# Tuning a nanobody against a DinB family protein

The target is a DinB family protein from Chengkuizengella, or possibly one domain of it: MSNEKKELLVKFNQWTKFVENLKDERDEIWNKPIAVGKWTIREVVSHIMLWDQIFYERAIDKIANQVPLTLKHTNFDEFNEQAKQYGRTTSVKTLSENSIFYRKKIIEQIETLSDENYNKVYTDKEGKAFHVTQYLKDFLWHDKHHMDQMKECLGLK

The starting binder is a 120-residue nanobody: QVQLVETGGGLVQAGGSLRLSCAASGNISSLKAMGWFRQAPGKQRELVAAILTDGDANYADSVKGRFTISRDNTKGSVYLQMNSLKPEDTAVYYCAANDEDILMIWAKYWGRGTQVTVSS

The target site is mostly helical, with aromatics (W51, F55, F76, W141), histidines (H142, H145) and the acidic D138. The nanobody meets it mainly through its CDR2 and CDR3 loops. Numbering runs sequentially along each chain, without an antibody scheme.

All structures and binding changes here are computed, and none has been checked by measurement. Each mutant is built on and compared with the parent, the best design so far.

## 1. N58D

Binder N58, in CDR2, rests against target W141. In the prediction, the N58D change seems to hurt, so the parent stays.

D58 adds a hydrogen bond to W141, and binder D56 pairs with target K144. However, binder D61 now lies near target E4, and that repulsion may offset the gains.

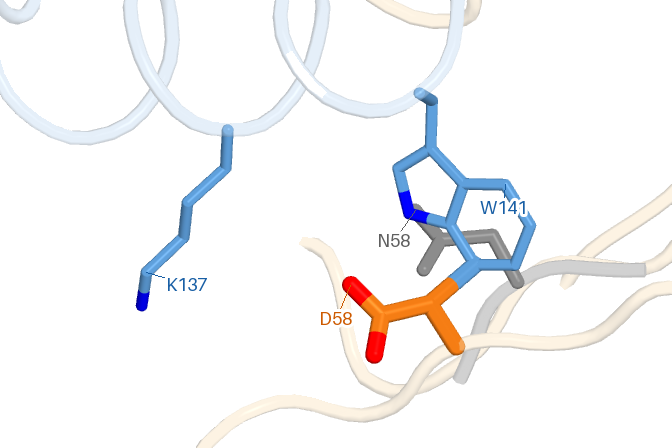
N58D by target K137 and W141, with the old side chain gray, the new one orange and the target blue. Dashes in these pictures mark polar contacts in a single prediction; some don't hold up in repeat predictions, and the text doesn't count them.

## 2. D99Y, L103N, I105L

In CDR3, D99 has no steady contact and L103 grazes target D138. I105 packs against target F55, F130, Y135 and D138.

Think of this trio as a large predicted downgrade. No reliable pose emerges, and the blame can't be divided.

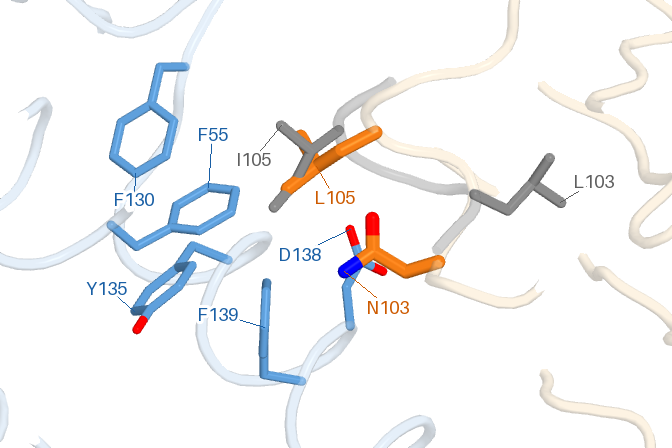
I105L and L103N by target F55, F130, Y135, D138 and F139.

## 3. A50D

A50, in CDR2, sits against target W141. For the modelled complex, A50D is a strongly affinity-reducing change.

The binder finds no convincing placement. Aspartate is larger and charged, and the spot beside this ring may have room for little more than a methyl group.

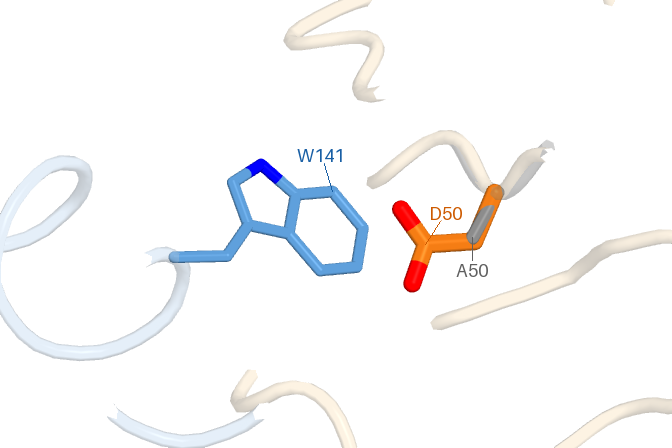
A50D by target W141, laid onto the parent's pose.

## 4. L103A

L103 only brushes target D138. Looking at L103A, the computed verdict is very unfavorable.

The pose becomes uncertain, which so slight a contact doesn't explain. Leucine may instead support the shape of CDR3.

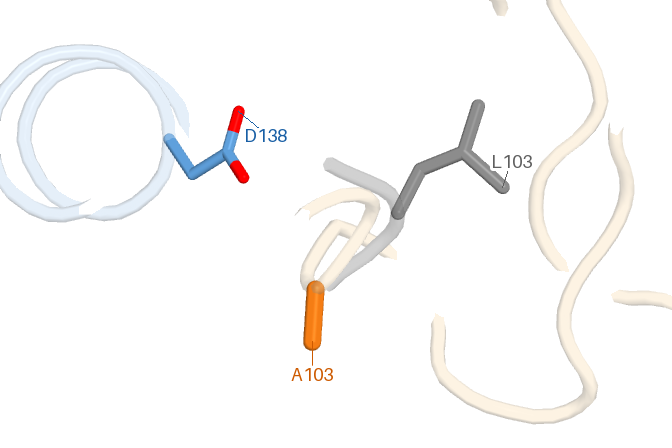
L103A by target D138.

## 5. A57T, N58D, M104R

In CDR2, A57 grazes target W141 and N58 packs on it. In CDR3, M104 hardly reaches target D138. Predicted affinity increases, and this mutant becomes the parent.

R104 lies along target Q134, K137 and D138, adding a salt bridge and a backbone hydrogen bond to D138. Positions 57 and 58 keep similar contacts. Since N58D alone fared worse, arginine's charge pairing is the likeliest benefit, though it isn't tested separately.

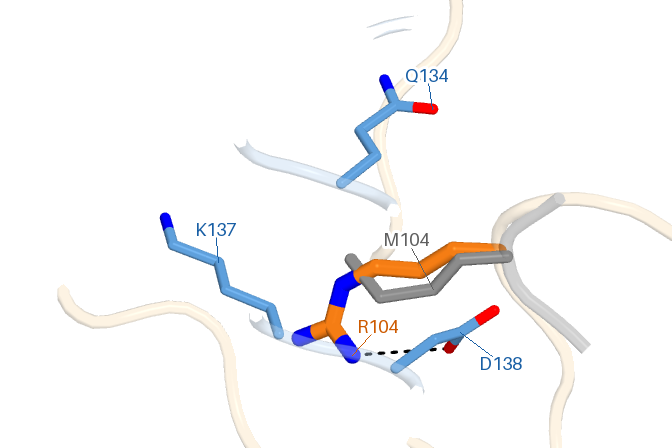
M104R by target Q134, K137 and D138.

## 6. D56Y, D58R

In this parent, CDR2's D56 lightly touches target W141 and H145, while D58 leans on W141. The double change seems to hurt predicted binding badly.

No dependable pose results. Both replacements are bulky and remove negative charge near target lysines, so size or charge could be responsible.

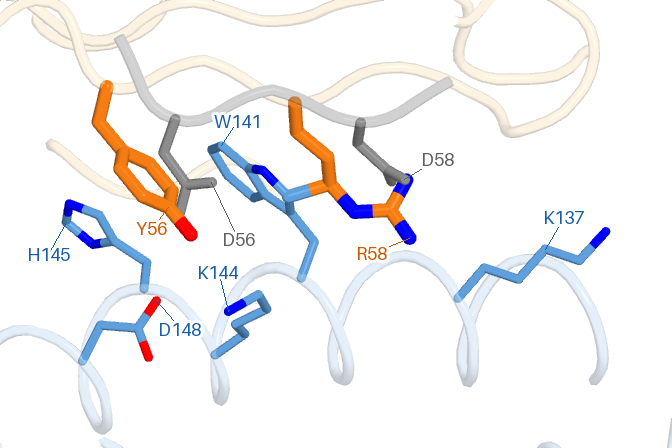
D56Y and D58R by target K137, W141, K144, H145 and D148.

## 7. A33G, D58N, N98D

A33 in CDR1 has no lasting contact, D58 meets target W141, and N98 in CDR3 meets target F76. Think of these as a steep downgrade in computed binding.

The model can't settle on a pose. Asparagine at 58 was tolerated earlier, so suspicion falls on glycine's flexibility or the new charge beside F76.

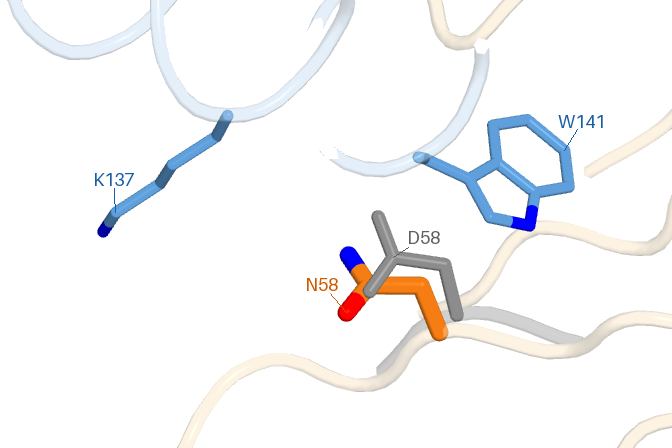
D58N by target K137 and W141, laid onto the parent's pose.

## 8. E100L, I102F

In CDR3, E100 packs on target F76 and hydrogen-bonds to target N80. I102 touches target D138, F139 and H142. In the modelled complex, this pair enhances affinity, and both mutations carry forward.

L100 keeps F76, F102 keeps D138 and F139, and both now reach target W51. Covering this aromatic patch with nonpolar side chains plausibly outweighs the lost hydrogen bond.

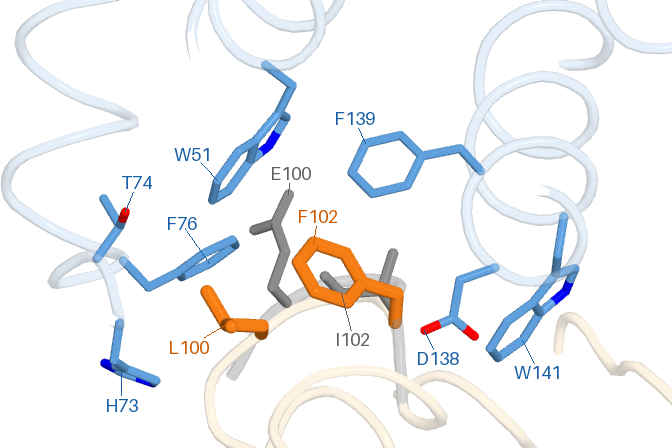
I102F and E100L by target W51, H73, T74, F76, D138, F139 and W141.

## 9. L52G, D56E, I105M

In CDR2, L52 packs on target W141 and H145, and D56 hydrogen-bonds to H145. I105 nestles among target F55, Y135, D138 and F139. The predicted verdict on this set is strongly unfavorable.

M105 keeps those contacts, but G52 scarcely reaches W141 and E56 shifts from H145 to W141. Binder D101 also loses its hydrogen bond to target H142. New salt bridges to target K137 and K144 apparently can't replace the lost packing.

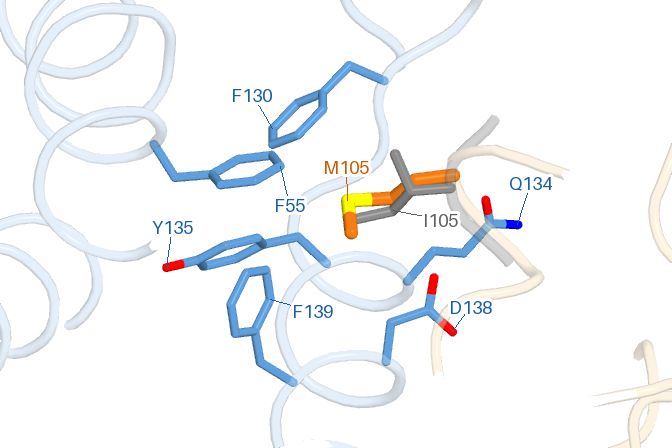
I105M by target F55, F130, Q134, Y135, D138 and F139.

## 10. I51Y, T57M

In CDR2, I51 skims target W141, and T57's backbone now hydrogen-bonds to it. Computed affinity falls sharply.

There is no trustworthy pose to inspect. Position 51 usually points into a nanobody's body, so tyrosine might distort the loop.

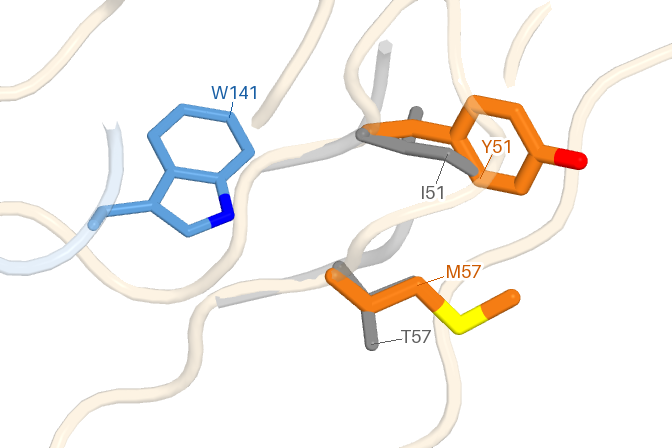
T57M and I51Y by target W141, laid onto the parent's pose.

## 11. K108D

K108, late in CDR3, has no steady partner on the target. The K108D change seems to help predicted binding, giving a new parent.

D108 hydrogen-bonds to H73 in a target loop. Elsewhere, binder D56 gains a hydrogen bond to target W141, and binder D101 packs on target H142. Aspartate probably helps by offering histidine a hydrogen-bond acceptor, which lysine can't.

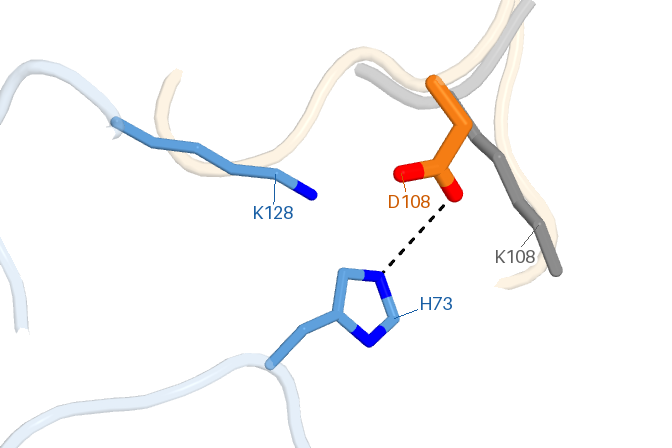
K108D by target H73 and K128.

## 12. L52F, D58I, L103E

L52 and D58 both pack on target W141, with L52 also reaching H145. L103 grazes target D138 and W141. Think of this combination as a major predicted downgrade.

The pose is unresolved. Losing L103 was costly by itself, and either CDR2 mutation could add to that.

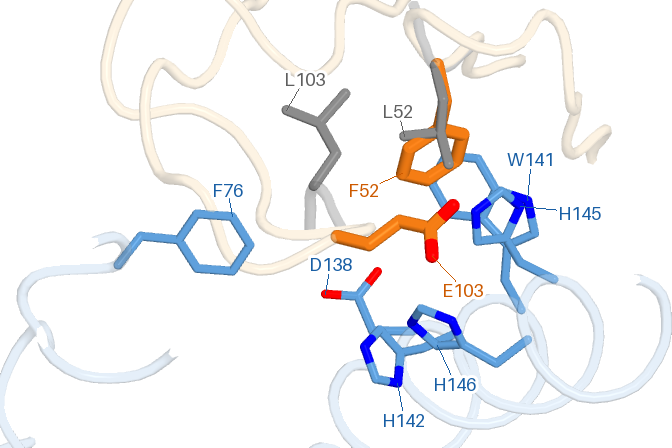
L103E and L52F by target F76, D138, W141, H142, H145 and H146, laid onto the parent's pose.

## 13. K32Y, D58E, F102L

K32 in CDR1 touches target F76, D58 touches target W141, and F102 covers target W51, D138 and F139. For the computed complex, this mutant greatly reduces affinity.

All these contacts survive, and L102 adds target F55 and H142. Yet binder D101 loses its hydrogen bonds to target H142 and H146, and T57 loses its backbone bond to W141. Those polar anchors may matter more than extra packing.

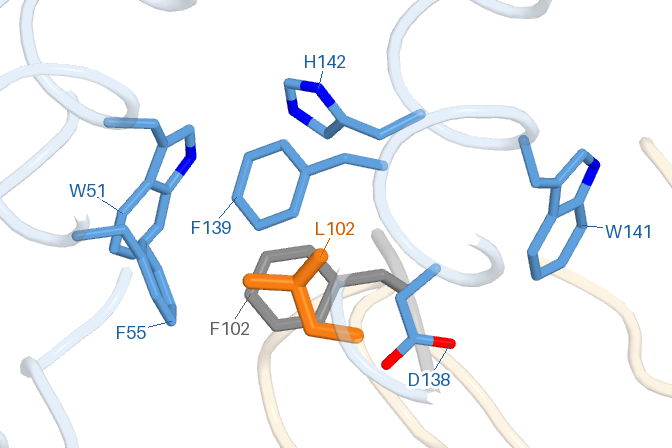
F102L by target W51, F55, D138, F139, W141 and H142.

## 14. A50V

A50 still lies against target W141. Looking at A50V, the modelled verdict is heavily unfavorable.

V50 has no stable target contact, and binder D56 stops packing on target H145. As with aspartate, a bigger side chain probably doesn't fit, displacing CDR2.

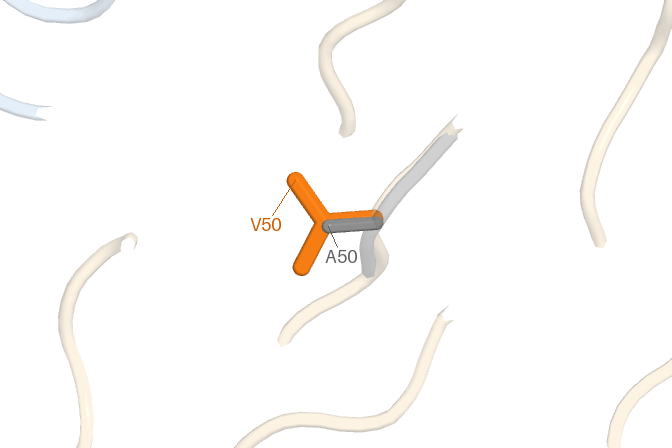
A50V, with the parent laid onto the new pose and no target residue close enough to draw.

## 15. L52F, L103F, I105V

L52 bridges target W141 and H145, L103 brushes target D138 and W141, and I105 contacts target F55, Y135, D138 and F139. Predicted affinity drops steeply.

No firm pose appears. All three replacements remain hydrophobic, which suggests that shape matters in at least one of these spots.

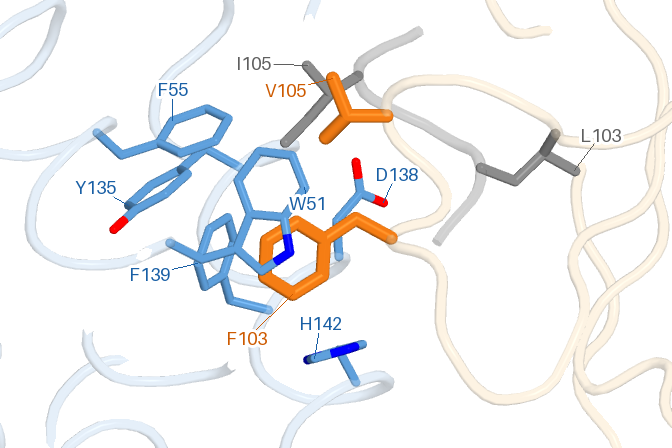
I105V and L103F by target W51, F55, Y135, D138, F139 and H142.

## 16. D99N, F102M, I105L

In CDR3, D99 grazes target H73 and F76, F102 covers target W51, D138 and F139, and I105 sits beside target F55 and Y135. The change seems to hurt computed binding severely.

N99 hydrogen-bonds to target D77, and L105 adds target F130 and Q134. But M102 loses W51, binder D56 loses its bond to target W141, and binder D58 and D61 approach target D138 and E4, respectively. Lost aromatic packing and charge repulsion may both contribute.

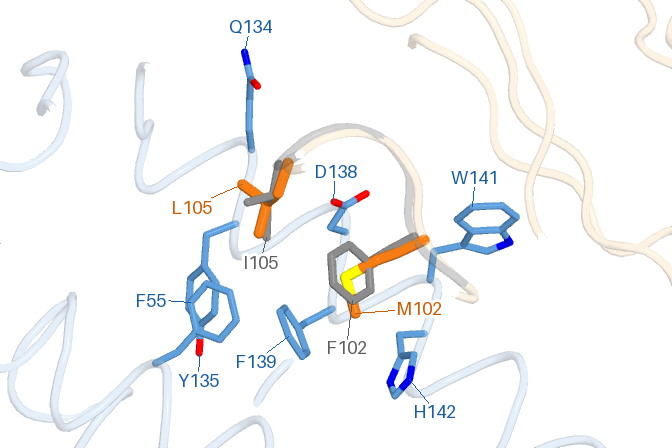
I105L and F102M by target F55, Q134, Y135, D138, F139, W141 and H142.

## What this target wants

The best design is mutant 11, carrying A57T, N58D, E100L, I102F, M104R and K108D. It has a confidently modelled interface and is predicted to bind far better than the start.

Its sequence is: QVQLVETGGGLVQAGGSLRLSCAASGNISSLKAMGWFRQAPGKQRELVAAILTDGDTDYADSVKGRFTISRDNTKGSVYLQMNSLKPEDTAVYYCAANDLDFLRIWADYWGRGTQVTVSS

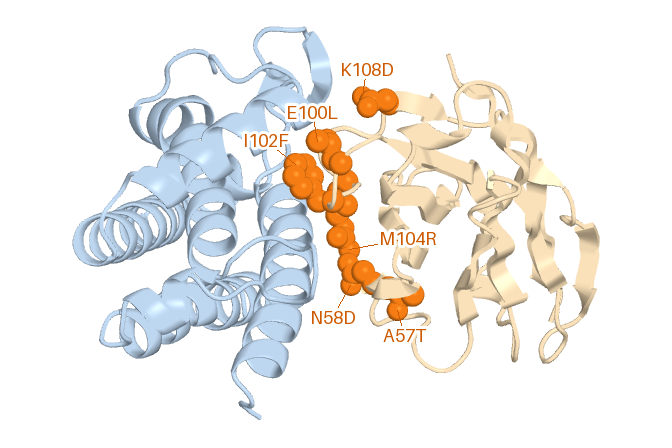
The final complex, with the target pale blue, the binder pale orange and changed side chains as orange spheres.

The predictions favor a hydrophobic CDR3, with binder L100, F102, I105 and W106 covering the target aromatics around W51 and F55. Beside these, they favor well-placed polar partners: binder R104 for target D138, binder D101 for target H47, H142 and H146, and binder D108 for target H73.

In CDR2, they favor a snug fit around target W141 and H145, with alanine at 50, leucine at 52 and a short hydrogen-bonding aspartate at 56. Avoid enlarging A50 or replacing L103, however little it touches, and be wary of gaining contacts at the expense of D101's hydrogen bonds.